The target was a bacterial HIT domain-containing protein: MADEKKDQHEELGTIMRTRTAEQYQLMQETVRKGICPFCQPEGWKNPPIREGKYWILKFNDFPYKHHRHHLVLVFRKHGNENDVMPISPEAWAEFGEMFQWTITEFGMRGGGLAMRFGHPDFNASTIRHLHAHIQEPDLTGPAKATFAKDRGPEEEARRVARLASFEDQQGGNVK

We started from an 80-residue minibinder: MPLPPTISESLSPEKRLKILRKIAANKDERNSRNSIEFFVRHNLRLVLAGRPPAFTPEELEVLRSALDDEELAEVVREAR

Modelled complex:
Amino acid sequence: MADEKKDQHEELGTIMRTRTAEQYQLMQETVRKGICPFCQPEGWKNPPIREGKYWILKFNDFPYKHHRHHLVLVFRKHGNENDVMPISPEAWAEFGEMFQWTITEFGMRGGGLAMRFGHPDFNASTIRHLHAHIQEPDLTGPAKATFAKDRGPEEEARRVARLASFEDQQGGNVK
Amino acid sequence: MPLPPTISESLSPEKRLKILRKIAANKDERNSRNSIEFFVRHNLRLVLAGRPPAFTPEELEVLRSALDDEELAEVVREAR
Repeated sequence: MADEKKDQHEELGTIMRTRTAEQYQLMQETVRKGICPFCQPEGWKNPPIREGKYWILKFNDFPYKHHRHHLVLVFRKHGNENDVMPISPEAWAEFGEMFQWTITEFGMRGGGLAMRFGHPDFNASTIRHLHAHIQEPDLTGPAKATFAKDRGPEEEARRVARLASFEDQQGGNVK
Repeated sequence: MPLPPTISESLSPEKRLKILRKIAANKDERNSRNSIEFFVRHNLRLVLAGRPPAFTPEELEVLRSALDDEELAEVVREAR
């Protein structure tokens, strides 16, 4: 059916518009091997430009297409996979300071701030290590962030079952 | 406003140069060039403020050689 081909085409087209296929493939292999890219600083292409108690600020190694600036604020701790939002109020305060500093330092005219969090089904994240994107478009095309992937019927059934298990006080029958 | 750290002072000079050469090799990628420009600008701001430079002359030359004359002139203007 065309839905699976459309889903793969749309996902691949988004990746090709934001970064090269080779860069994407290398990043996925690193994650598939269980190596967290943000925990391996010797592999970073762009070193930190600012380091705080809770966050590291750097230019993204795999910038999306159509960006004038694309930075990441990387949470210093890898964290555990079940902690949806491990950020303390003090860490949020540092985040805000570093975000404001970034806008001023690079003369950003506008953009977006995006943090993918929680279960990967809901955020389409390839890297589970918590980080936020600071994205200023260059206005040559759409600057995008995506928070869910299209799924085939089998993966959709698994997603529905997981959601039902969260809410099921009545013996849900969702598959 | 405190000037941010750039490259860890705890790294050996050899390792620092390796990192800088890696980013300089990626100068054609806009985000990597933005990073190079920041490091050169940061170093110049320290010097203008009478503070120790962030980079040795060799390290700075690696970064500076990755930028053309127009880019360098803009970095100098931005640092002032």

Let's begin with the site. The binder's helix 1 rested against a target loop around P47. Its helix 2 ran across the target's F59, H69 and H70, all on strands, to a largely hydrophobic patch formed by I49, W101, E105 and F106. Every structure and outcome here was computed, with no assay behind any of them.

Round one swapped in E29S and S32D, and the binder showed a large loss of predicted affinity against the starting design. Its E29 had rested on the target's P63, and its S32 had hydrogen-bonded to the target's N46. The variant could not be placed reliably, so we couldn't tell which swap was responsible.

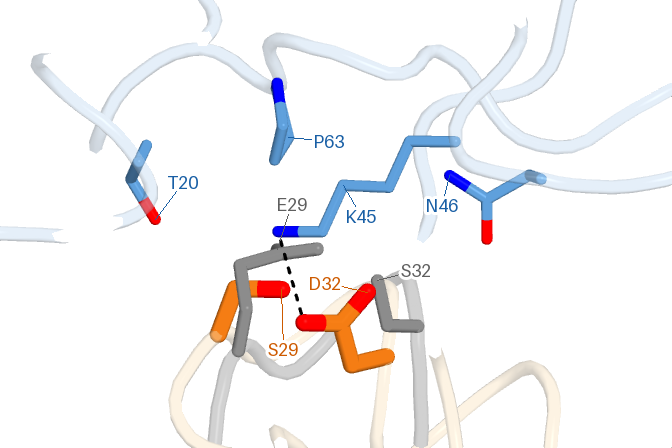
S32D and E29S near the target's T20, K45, N46 and P63, with old side chains in gray, new ones in orange and target residues in blue. Here and below, any dashes link polar atoms that lie close in one sampled model; the discussion ignores those that don't recur across predictions.

Round two tried L44V and V75A, and computed affinity fell steeply. Neither position, in binder helices 2 and 4, had been in steady contact with the target, so the contacts didn't explain it. Both swaps shortened hydrophobic side chains, perhaps weakening the binder's own core.

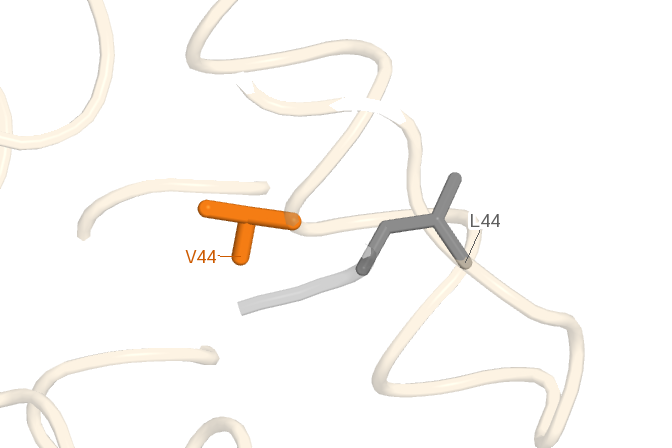
L44V laid onto the earlier pose, with no target residue close enough to draw.

Bearing E29Q and F39Y in round three, the binder was predicted to bind far less strongly. Its E29 lost its charge beside the target's P63, while its F39, which had lain against the target's P47 and I49, gained a hydroxyl. Burying a hydroxyl can be costly, but no trustworthy pose emerged to support that guess.

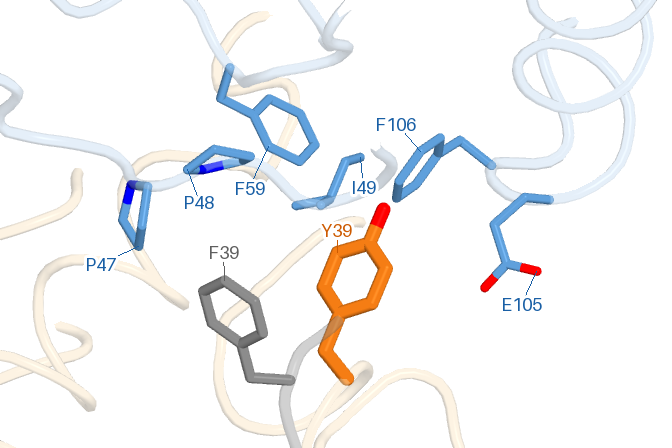
F39Y laid onto the earlier pose, near target residues including P47, I49 and F59.

After S35A and P52R in round four, the modelled interface was plausibly less stable. The binder's A35 still touched the target's F59, as serine had, and its loop position 52 made no lasting contact either way. Elsewhere, though, the binder's I7 and F39 came off the target's P47, and F39 also left I49. That lost hydrophobic packing may have been the cost.

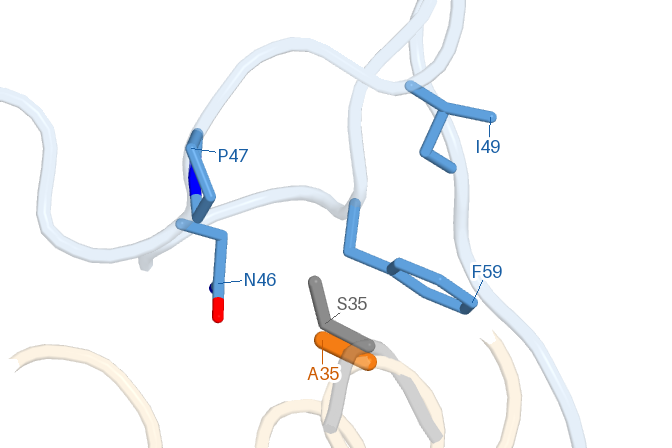
S35A with the target's N46, P47, I49 and F59.

In round five, grafting I23H and N34D onto the starting design greatly loosened its predicted grip and left its position uncertain. The binder's I23 had covered the target's P47, and its N34 had nestled against the target's F59 and H69 while hydrogen-bonding to the R68 backbone. Histidine is more polar than isoleucine, and aspartate lacks asparagine's donor group, so either could have hurt.

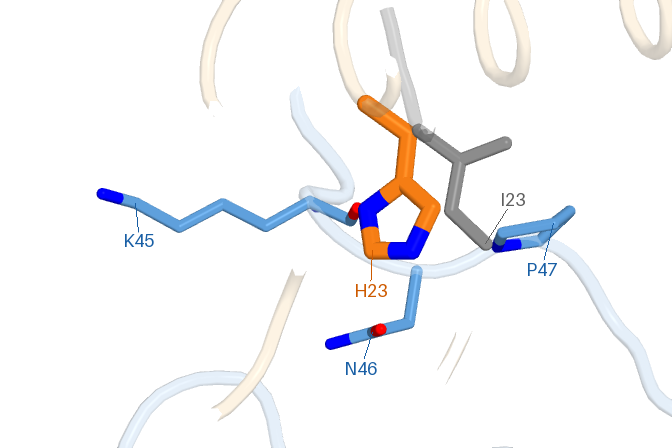
I23H with the target's K45, N46 and P47.

With T6F and S35A in place for round six, predicted binding was about the same as before. The binder's T6 had grazed the target's P48 and I49, and the larger ring merely grazed P48 and E51. The binder's A35 again met the target's F59. Alanine therefore looked tolerable, hinting that P52R had contributed to the earlier decline. The starting design remained the best design so far.

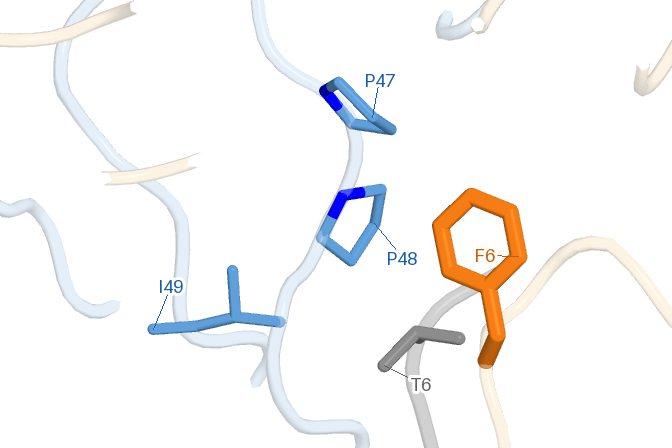
T6F with the target's P47, P48 and I49.

The binder carrying N26E, N34Y and R45H, in round seven, showed a large loss of computed affinity and no dependable pose. Its N26 had only brushed the target's K45, but its N34 had bonded to the target's R68 backbone, and its R45 had formed a salt bridge with the target's E105. Tyrosine may have been too bulky, and histidine too short and weakly charged, to take over those jobs.

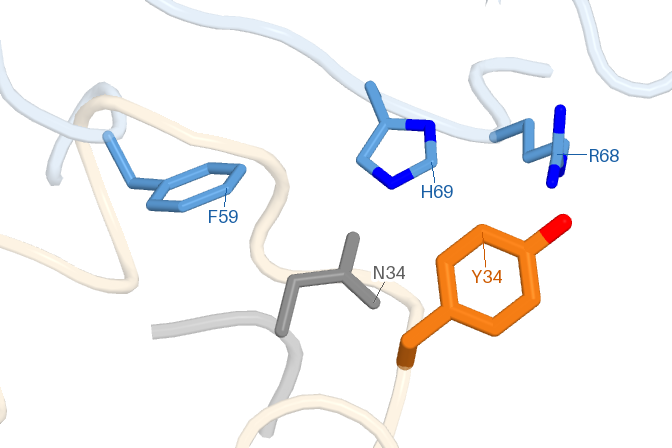
N34Y laid onto the earlier pose, with the target's F59, R68 and H69.

Round eight brought I23L and D28E, and predicted affinity improved. The binder's L23 kept isoleucine's contact with the target's P47 and also reached N46, while its position 28 had no steady partner before or after. Leucine's different branching may have fitted that loop better, although the swaps weren't tested apart. Both were carried forward.

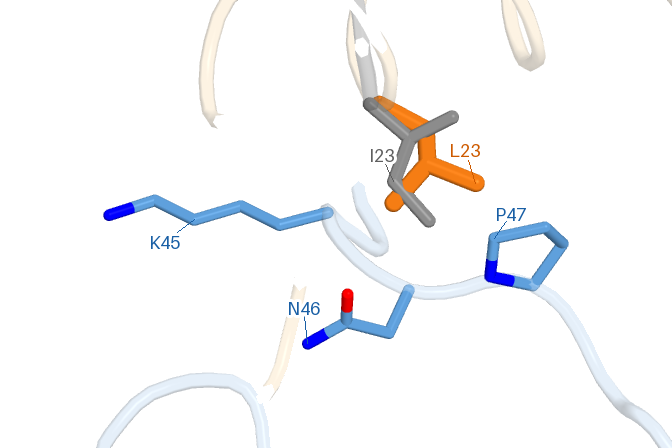
I23L with the target's K45, N46 and P47.

With L23Q and F38R in round nine, the binder was expected to bind much less strongly than this new best design so far. Its L23 had covered the target's N46 and P47, and its F38 had sat among the target's I49, W101, E105 and F106. No convincing complex emerged. Both swaps put polar groups where hydrophobic ones had packed, a likely penalty even with E105 available to the arginine.

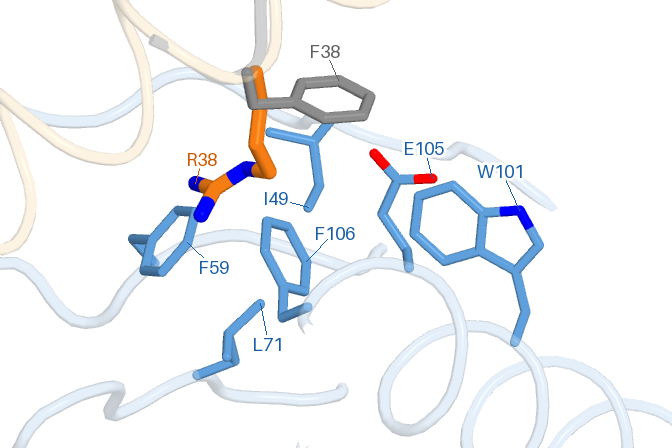
F38R laid onto the earlier pose, near target residues including I49, W101, E105 and F106.

After I19V and S35M in round ten, the predicted interface was plausibly much less stable. The binder's shortened V19 lost the target's P47 and only skimmed K45. Its M35 extended beyond the target's F59 to N46 and P47, while its S32 lost the hydrogen bond to N46. Methionine touched more of the target, then, but may have crowded a space suited to something small.

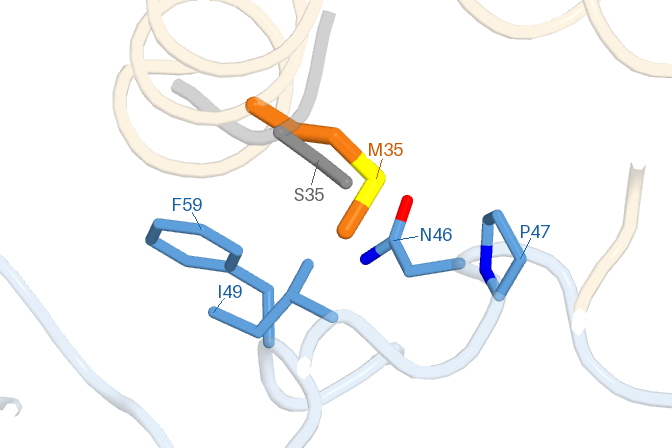
S35M with the target's N46, P47, I49 and F59.

In round eleven, grafting P5I and K27A onto the best design so far improved its modelled grip. The binder's P5 had scarcely reached the target's I49, whereas I5 settled against the target's R50 and W101. Binder position 27 had no regular contact in either form. Extra nonpolar packing was a reasonable explanation, though neither swap was isolated, and both were kept.

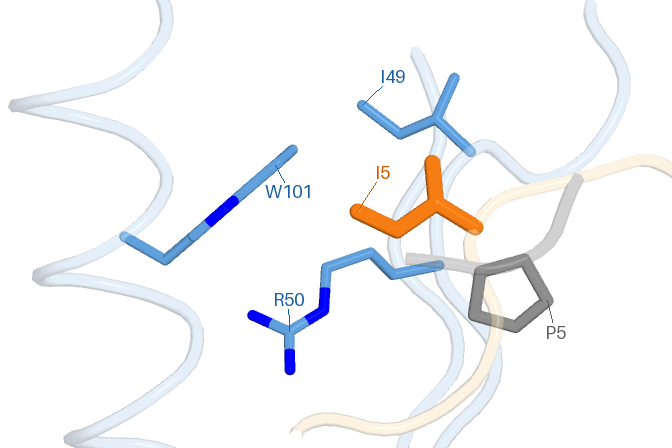
P5I with the target's I49, R50 and W101, the old binder laid onto the new pose.

With L3I, N31Y and R41V in place for round twelve, predicted binding was far weaker, and the pose was unresolved. The binder's L3 had touched the target's G52, and its R41 had paired with the target's E105. Its N31 had fitted against the target's F59, P63 and H70, hydrogen-bonding to the backbones of N60 and H70. Tyrosine probably couldn't reproduce that fit, and valine offered no charge for a salt bridge.

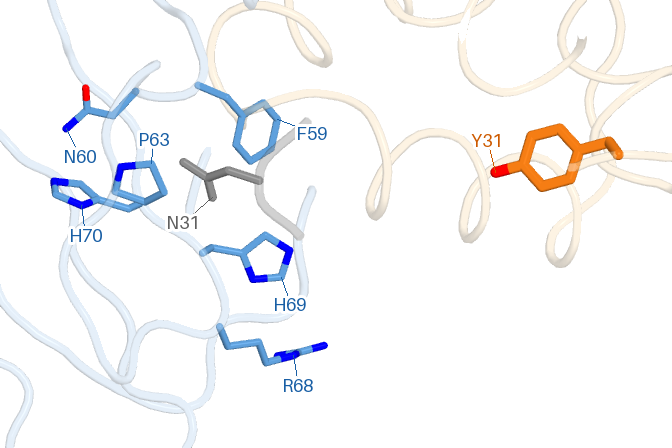
N31Y laid onto the earlier pose, near target residues including F59, N60, P63 and H70.

In round thirteen, the binder carrying K22H and F38H showed a heavy loss of predicted affinity. Its K22 had hydrogen-bonded to the target's backbone at E42, G43 and W44, and the shorter histidine held none of these. Its H38 kept phenylalanine's neighbours and even added a hydrogen bond to the target's E105, while its R30 stopped leaning on the target's R68. The new bond apparently couldn't repay the lost contacts or the more polar ring.

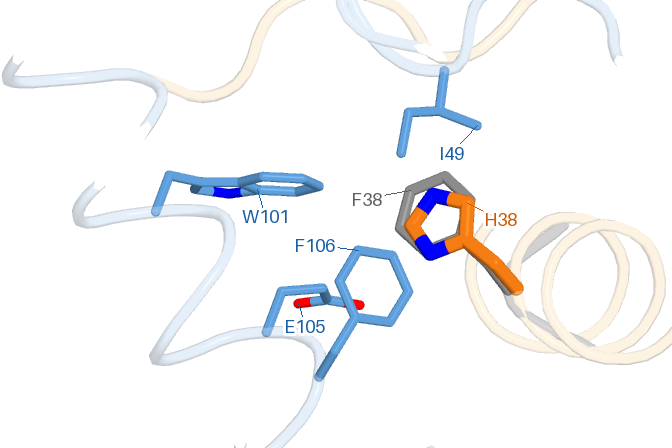
F38H with the target's I49, W101, E105 and F106.

Round fourteen combined I19V, E29S and S32D, and computed affinity improved over the best design so far. The binder's D32 kept the hydrogen bond to the target's N46 and added packing and a salt bridge with K45. Its V19 held on to the target's P47, while its S29 only flanked the target's P63, Q169 and N173 loosely. Elsewhere, the binder's S10, L23 and N26 picked up the target's E51, K45 and Q23, respectively, and its R30 let go of the target's H67, R68 and D138.

Notice that all three swaps had appeared in rounds that fared badly. The new charge pair may have helped, but their effect evidently depended on the surrounding sequence. All three were carried forward.

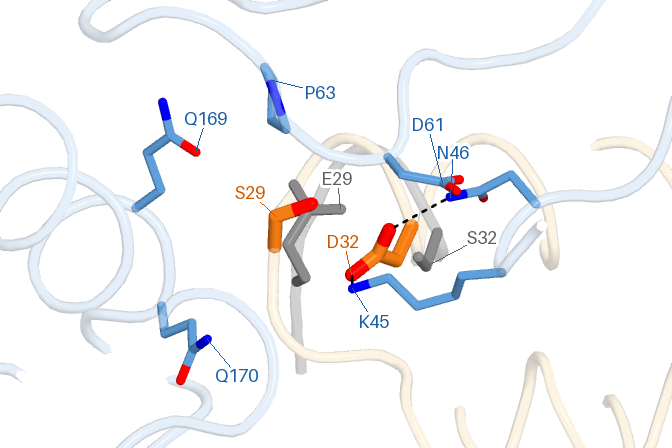
S32D and E29S near target residues including K45, N46, P63 and Q169.

Bearing S29Q and F39Y in round fifteen, the binder was predicted to bind far less strongly. Its Q29 found no steady partner, and its Y39 only skirted the target's P47, P48 and I49, where phenylalanine had packed against P47 and I49. The binder's L3 and T6 gained contacts, but its I7, S10 and L23 lost the target's P47, E51 and K45, respectively. The hydroxyl may have disturbed that surface, although Y39 was never tried without Q29.

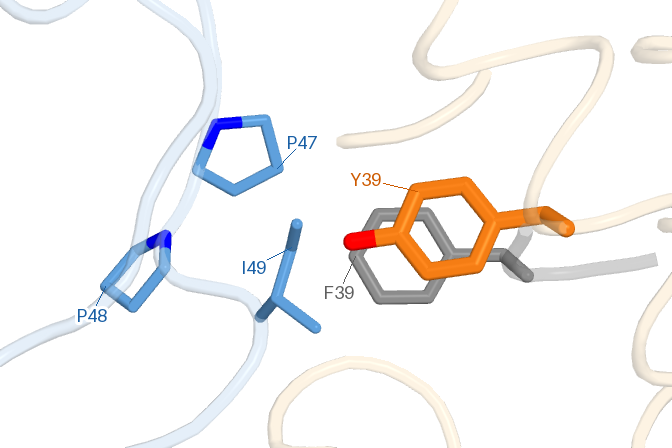
F39Y with the target's P47, P48 and I49.

The best design overall thus came from round fourteen. It carried P5I, I19V, I23L, K27A, D28E, E29S and S32D, and was predicted to bind far better than the start, with a confidently modelled interface.

Its sequence was: MPLPITISESLSPEKRLKVLRKLAANAESRNDRNSIEFFVRHNLRLVLAGRPPAFTPEELEVLRSALDDEELAEVVREAR

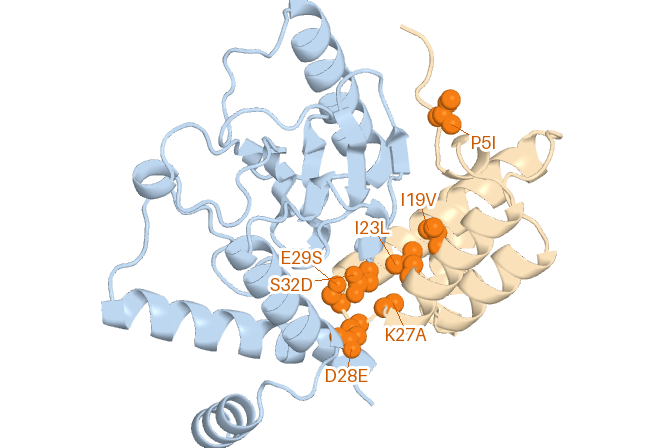
The whole final complex, with the target in pale blue, the binder in pale orange and side chains that differ from the start as orange spheres.

So what did this target want? Along binder helix 2, the predictions favored asparagines at 31 and 34 to bond with the target's backbone, a small residue at 35 against the target's F59, phenylalanines at 38 and 39 for the hydrophobic surface around the target's I49, and arginines at 41 and 45 for the target's E105. Aspartate at binder position 32 suited the target's K45, but only in the later sequence.

Around the target's P47 loop, they favored aliphatic side chains at binder positions 7, 19 and 23, with a lysine at 22 reaching the target's backbone. At the edges, the binder's I5 ended up in a backbone hydrogen bond with the target's E51, and its E28 came to engage the target's R19 and T20.

Because swaps always came in groups, the warnings were inferences. The predictions went against designs with bulky residues at binder positions 31, 34 or 35, more polar ones at 23, 38 or 39, the loss of the long, positive side chains at 22, 41 or 45, or the joint trimming of L44 and V75.